**Client:** The target is the serine-protein kinase RsbW: MSEVGTSPVVRAHGVRAVEVKVFADAEQVPLLRSFAADIAMRLDFDLDAIEDLRMAVDEACSLLVRAAVPGSALACGFEPGEQVITVRVGVDATGPTPPSADAMGWQILTTLAQGVTERVEPAGGGHRVTIELTSGPAGIDSP

The starting nanobody, numbered sequentially like the target, is: EVQLLESGGGLVQPGGSLRLSCAASGFTFSKSAMSWVRQAPGKGPEWVSGIGGSGSHTYYADSVKGRFTISRDNSKNTLYLQMNSLRAEDTAVYYCARASEGTLGGQFEYRGQGTLVTVSS

Predicted starting complex, target first:
Amino acid sequence: MSEVGTSPVVRAHGVRAVEVKVFADAEQVPLLRSFAADIAMRLDFDLDAIEDLRMAVDEACSLLVRAAVPGSALACGFEPGEQVITVRVGVDATGPTPPSADAMGWQILTTLAQGVTERVEPAGGGHRVTIELTSGPAGIDSP
Amino acid sequence: EVQLLESGGGLVQPGGSLRLSCAASGFTFSKSAMSWVRQAPGKGPEWVSGIGGSGSHTYYADSVKGRFTISRDNSKNTLYLQMNSLRAEDTAVYYCARASEGTLGGQFEYRGQGTLVTVSS
Repeated sequence: MSEVGTSPVVRAHGVRAVEVKVFADAEQVPLLRSFAADIAMRLDFDLDAIEDLRMAVDEACSLLVRAAVPGSALACGFEPGEQVITVRVGVDATGPTPPSADAMGWQILTTLAQGVTERVEPAGGGHRVTIELTSGPAGIDSP
Repeated sequence: EVQLLESGGGLVQPGGSLRLSCAASGFTFSKSAMSWVRQAPGKGPEWVSGIGGSGSHTYYADSVKGRFTISRDNSKNTLYLQMNSLRAEDTAVYYCARASEGTLGGQFEYRGQGTLVTVSS
């Protein structure tokens, strides 16, 4: 295996990790969607990858908002990497139901992102539910 | 008011093809992402395919990729699903759905009765 490969790595010049926290309600999701698109653009993602990431973030947030404790926060962290961006979205939820229990929403999310994982952890009197997704600078193969 | 009217279903043998159509009205079709969702008897809804407002970005569930093609004609407010190489597991009622507020995966609006596709020997 060659160590000299010139992978089409999107360079993260001037883009640092960013965390955004909003109220966990559906009216706030468009802000996070727009933020994701802007970050992907700054990382020189192609147009398909920007759209895929934007939709993936929107879907992940929507899954989590439905589980969130009323009045609590939706946290969304964007971590640029050499060949991917990692996005972590989380809420405080009242129950242990994982995001993947919504089979249709989960299926859509895993189609839009390069990788998707979930985590449900006990926290206080409820649960901390997170989705981590990764996307690369080239879009998921689209016709 | 939003109306979605699916058509084109029917009985077909395995390996056959069908083309579904969805006539849309009551909203700005070209600004809305659209999806096809199916529901087999006794099962929950399953997302099949999605398309962005302009038609240039398409998405497919793994179970149909390479066999189904989504398209749209914004001049006719019509969404299409070309289904080739049909299998028994594709048997379902197919609905077109408008994604709420520009998302493929948010709340889907299913306004029609759907169109039944039956794949049987």

**Consultant:** All structures and changes in binding discussed here are computed predictions, not experimental observations.

**Client:** What does the first trial, Tyr59Gly, do?

**Consultant:** It is expected to hurt. In the binder's CDR2, Tyr59 hydrogen-bonds to target Asp52 and rests against Met55 and Leu112. Glycine has no side chain for either job, and the variant cannot be placed reliably. The starting design remains the template.

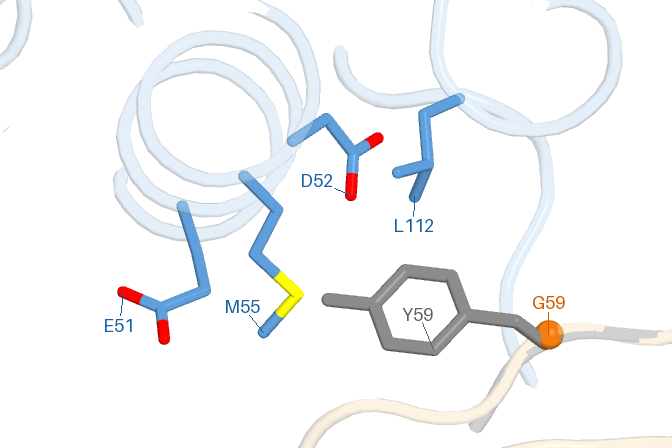
Tyr59Gly on the earlier pose near target Asp52, Met55 and Leu112, with the old residue gray, the new orange and the target blue. Each close-up shows one of several predicted models, with close polar atoms joined by dashes; the description keeps to bonds found in a majority of the models.

**Client:** And Gly106Tyr, in CDR3?

**Consultant:** Predicted binding is about the same, so glycine stays. Its backbone hydrogen bond to target Glu59 gives way to a glancing contact with Met104, and binder Phe108 leaves target Ile108. The contacts don't explain why these losses are tolerated.

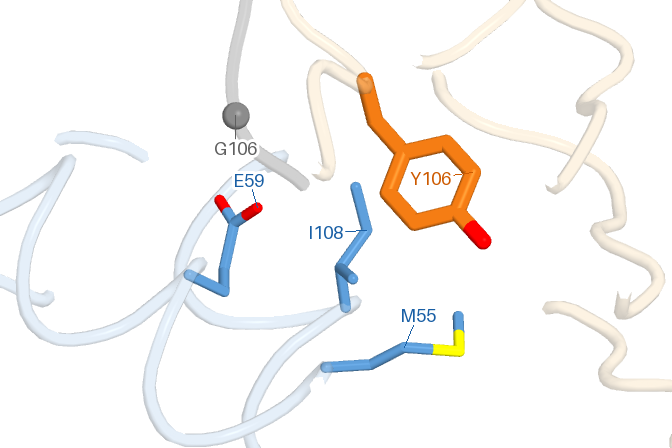
Gly106Tyr in the new pose, near target Met55, Glu59 and Ile108.

**Client:** What about Gly102Pro/Tyr110Phe?

**Consultant:** This variant is predicted to bind much more weakly, with no dependable pose. The original CDR3 residues only graze target Arg33 and Met104, respectively. Proline may constrain the loop, but the two changes cannot be separated.

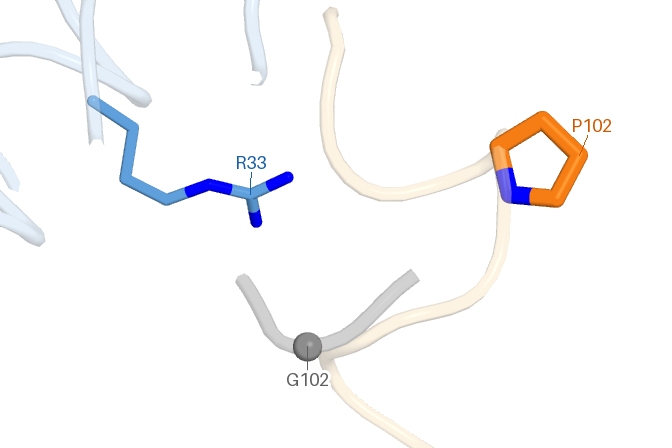
Gly102Pro on the earlier pose, beside target Arg33.

**Client:** And Tyr110Lys alone?

**Consultant:** It is expected to hurt, and the binder's placement becomes uncertain. Tyrosine only brushes target Met104, though a charged lysine may suit that hydrophobic neighbor poorly.

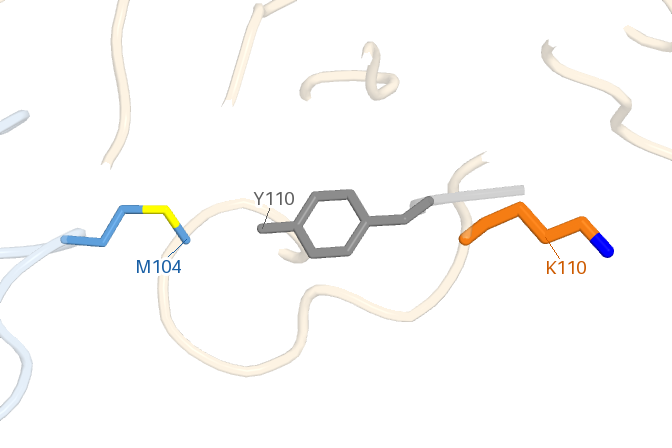
Tyr110Lys on the earlier pose, beside target Met104.

**Client:** How does Ser100Glu fare?

**Consultant:** It is predicted to bind more tightly and becomes the template. Neither residue at this CDR3 position touches the target consistently, so the contacts leave the gain unexplained.

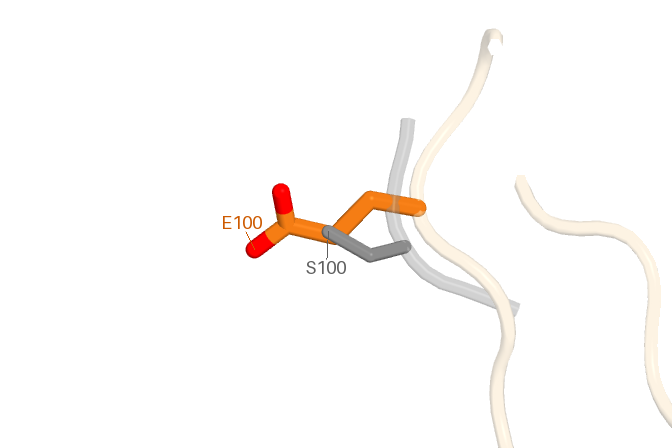
Ser100Glu, with no target residue close enough to show.

**Client:** What happens with Gly106Asp?

**Consultant:** Much weaker binding is predicted, without a reliable pose. In this template, glycine lightly touches target Arg66. Since tyrosine is tolerated earlier, size alone seems an unlikely cause; aspartate may instead be repelled by target Glu59.

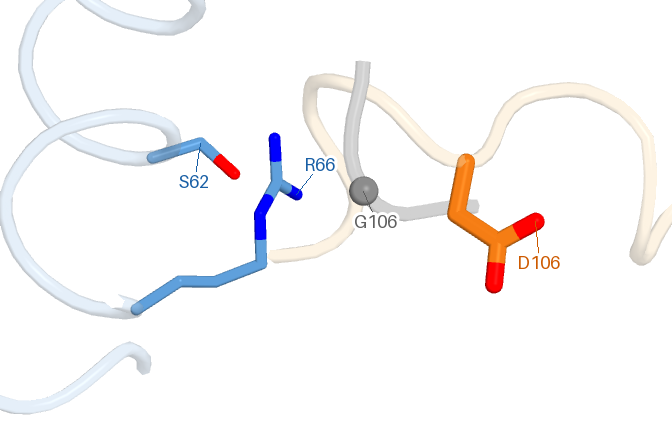
Gly106Asp near target Ser62 and Arg66.

**Client:** And Thr58His/Tyr59Glu/Gly105Glu?

**Consultant:** Together they are expected to hurt badly, and no clear pose emerges. In the template, Thr58 grazes target Asp141, Tyr59 bonds to target Asp52, and Gly105's backbone bonds to target Glu59. Both new glutamates could face acidic partners, making repulsion plausible, though no change is isolated.

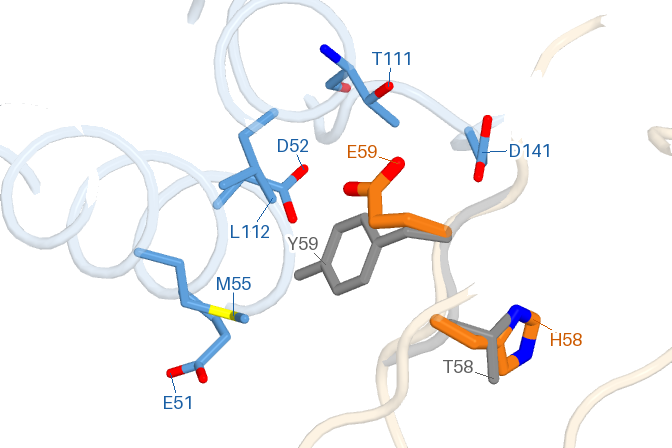
Thr58His/Tyr59Glu on the earlier pose, near target Asp52, Met55, Leu112 and Asp141.

**Client:** What does His57Ser do in CDR2?

**Consultant:** It is expected to make little difference and is not kept. Histidine hydrogen-bonds to target Asp48 and lies against Asp48 and Glu51. Serine bonds to Glu51 instead, while binder Thr103 settles against target Glu59, perhaps an even trade.

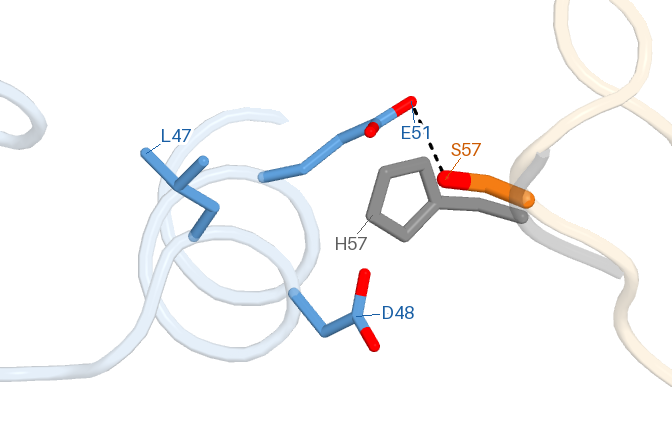
His57Ser near target Leu47, Asp48 and Glu51.

**Client:** How about Tyr59Phe/Gly102Ser/Phe108Tyr?

**Consultant:** The combination is predicted to bind far more weakly and cannot be positioned with confidence. It removes the hydroxyl that bonds to target Asp52, adds a side chain near target Asp58, and puts a hydroxyl on the ring touching target Ile108. Any of these could contribute.

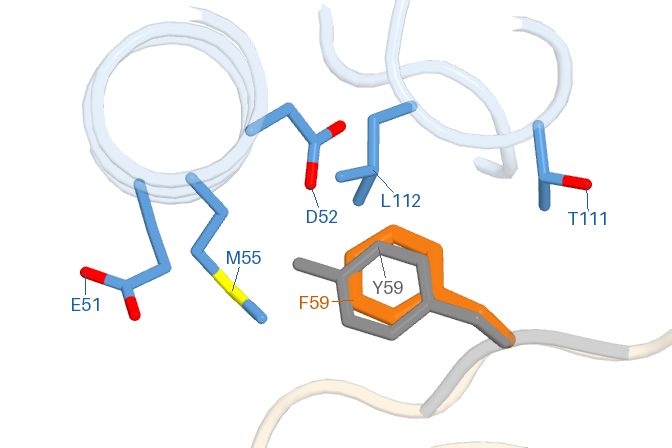
Tyr59Phe on the earlier pose, near target Asp52, Met55 and Leu112.

**Client:** And Gly52Ile/Thr103Ser?

**Consultant:** This pair is expected to help, and both enter the template. In CDR2, isoleucine reaches target Met55, a fitting hydrophobic partner, where glycine has no lasting contact. In CDR3, serine hydrogen-bonds to target Glu59, whereas threonine merely skims Asp58. Either or both may supply the gain.

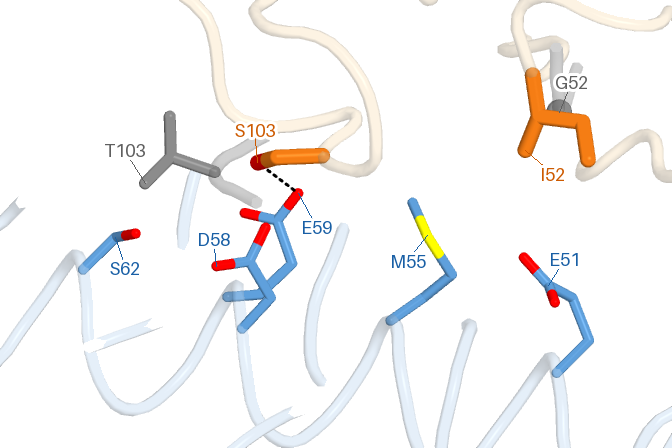
Gly52Ile/Thr103Ser near target Met55, Asp58 and Glu59.

**Client:** What comes of Tyr59Asn/Gly102Leu/Ser103Thr?

**Consultant:** Binding is predicted to be much weaker, with no trustworthy pose. Asparagine lacks the ring that meets target Leu112, leucine may crowd the spot where glycine brushes target Arg33, Met55 and Asp58, and threonine replaces the serine bonded to target Glu59. Their separate effects are unknown.

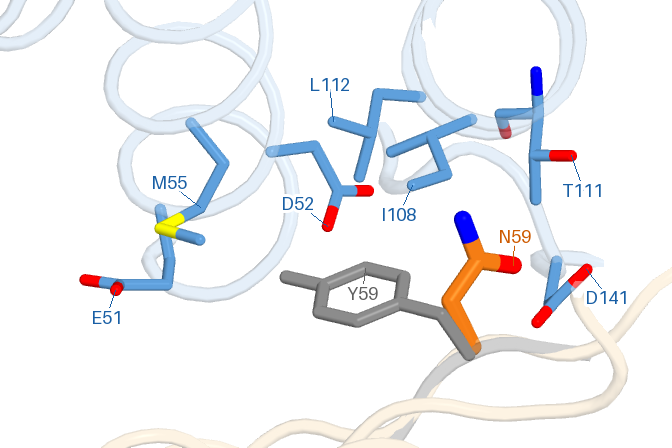
Tyr59Asn on the earlier pose, near target Asp52, Met55 and Leu112.

**Client:** What about Tyr59Phe by itself?

**Consultant:** It is expected to hurt greatly. The hydrogen bond to target Asp52 disappears, and the binder shifts, moving the ring from target Leu112 to Ile108 and Thr111. Binder His57 takes over Asp52 and Leu112, but framework Val37 and Trp47 lose target Met104 and Gln107, respectively. Only a hydroxyl is removed, which suggests that it holds the wider interface in register.

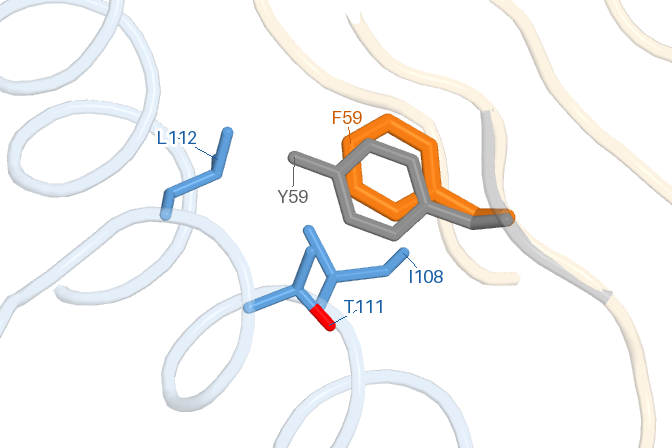
Tyr59Phe in the new pose, near target Ile108, Thr111 and Leu112.

**Client:** And Ile52Arg/Gly105Lys?

**Consultant:** This variant is predicted to bind far more weakly, despite new salt bridges. Arginine trades packing against target Met55 for pairing with Asp48, Glu51 and Asp52. Lysine replaces a backbone bond to target Glu59 with bridges to Glu59 and Asp102, but approaches the positive Arg66. The pose moves, separating binder Leu104 from target Ile108 and breaking binder Trp47's bond to target Gln107. Repulsion and lost fit may outweigh the added attraction.

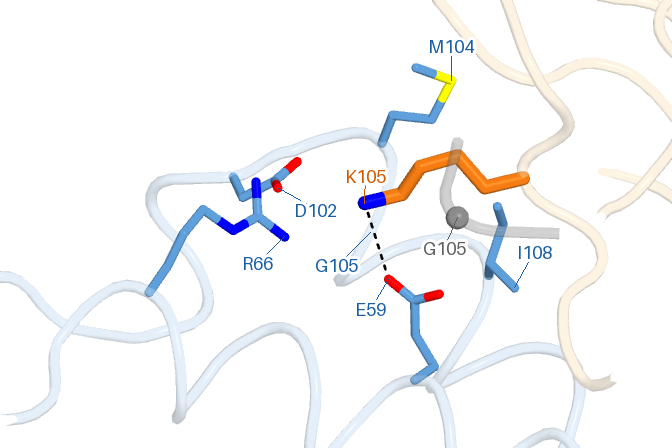
Gly105Lys near target Glu59, Arg66 and Asp102.

**Client:** How does Ser103Trp do?

**Consultant:** The change is expected to hurt. Tryptophan leans on target Ser62 but gives up serine's hydrogen bond to Glu59. Although binder Tyr59 gains contact with target Thr111, a bulky ring seems less suited to this polar patch.

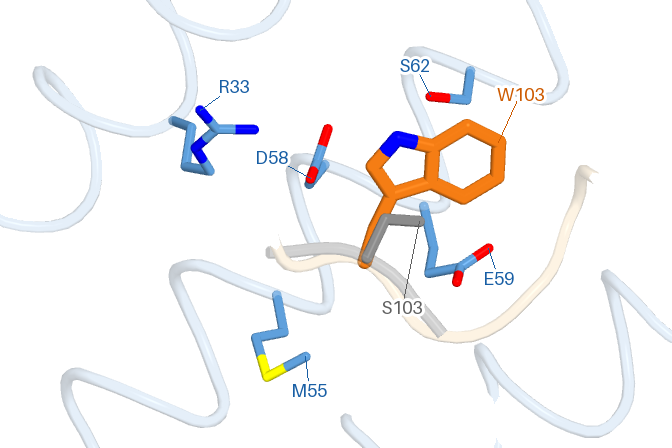
Ser103Trp near target Asp58, Glu59 and Ser62.

**Client:** And His57Arg?

**Consultant:** Tighter binding is predicted, so it joins the template. Arginine keeps histidine's packing against target Asp48 and Glu51, and replaces the hydrogen bond with salt bridges to Asp48 and Asp52. Binder Ile52 also reaches Glu51. With serine making no difference here, the benefit probably comes from a long, positive side chain meeting an acidic cluster.

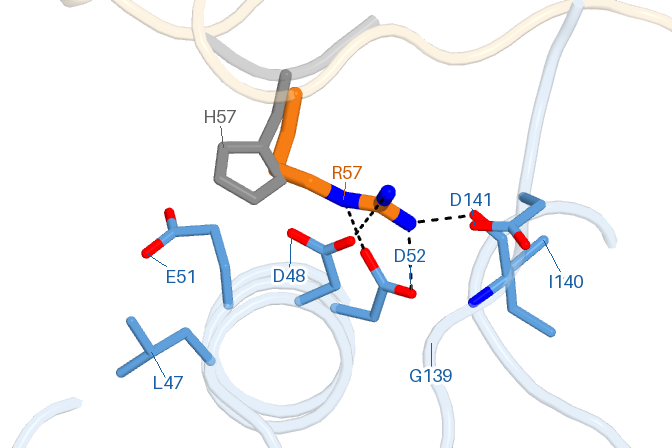
His57Arg near target Asp48, Glu51 and Asp52.

**Client:** What about Ala33Thr/Gln107Glu/Phe108Leu?

**Consultant:** These are expected to help and are carried forward together. None of the replaced residues holds a steady contact in the template. Now Thr33 in CDR1 grazes target Met55, while CDR3's Glu107 and Leu108 brush target Ala26 and Met104, respectively.

The gain may be indirect. Binder Glu100 forms a salt bridge with target Arg33, Ser103 switches from target Glu59 to Asp58, and Gly106 replaces Leu104 in making a backbone bond to Glu59. Binder Arg57 loses its packing against target Glu51. No single change can take the credit.

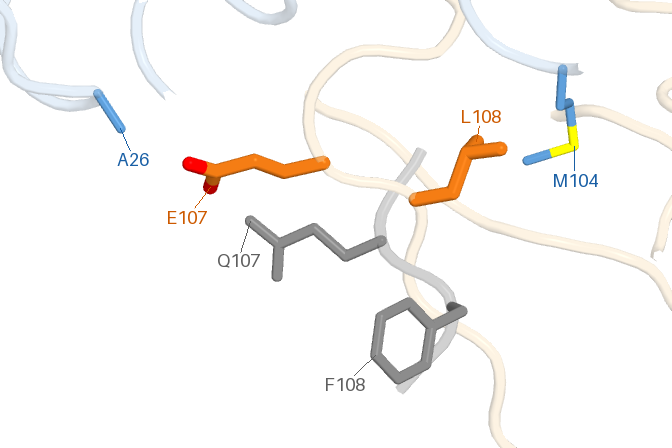
Gln107Glu/Phe108Leu in the new pose, near target Ala26 and Met104.

**Client:** Which design is best overall?

**Consultant:** The one carrying Ala33Thr/Gly52Ile/His57Arg/Ser100Glu/Thr103Ser/Gln107Glu/Phe108Leu. It is predicted to bind much more tightly than the start, with a confidently modelled interface: EVQLLESGGGLVQPGGSLRLSCAASGFTFSKSTMSWVRQAPGKGPEWVSGIIGSGSRTYYADSVKGRFTISRDNSKNTLYLQMNSLRAEDTAVYYCARAEEGSLGGELEYRGQGTLVTVSS

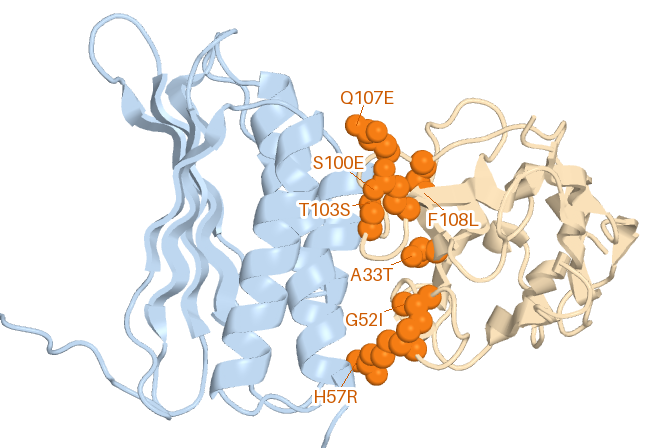
The final complex, with the target pale blue, the binder pale orange and the changed side chains as orange spheres.

**Client:** So what does this target want from a binder?

**Consultant:** The predictions favor tyrosine at binder position 59, with its hydroxyl on target Asp52 and its ring against Met55 and Leu112. Nearby, they favor arginine at 57 for the acidic cluster. Hydrophobic isoleucine at 52 and small, polar serine at 103 are supported as a pair, and glutamate at 100 ends up facing target Arg33. Binder Val37, Trp47 and Leu104, never varied, cover the target's largely hydrophobic stretch from Met104 to Leu112.

The predictions disfavor replacing Tyr59, even with phenylalanine, and placing aspartate at 106, tryptophan at 103 or lysine at 110. Keeping binder Gly102 and Gly105 looks prudent, though they change only in combinations. Added salt bridges appear worthwhile when the existing pose and packing survive.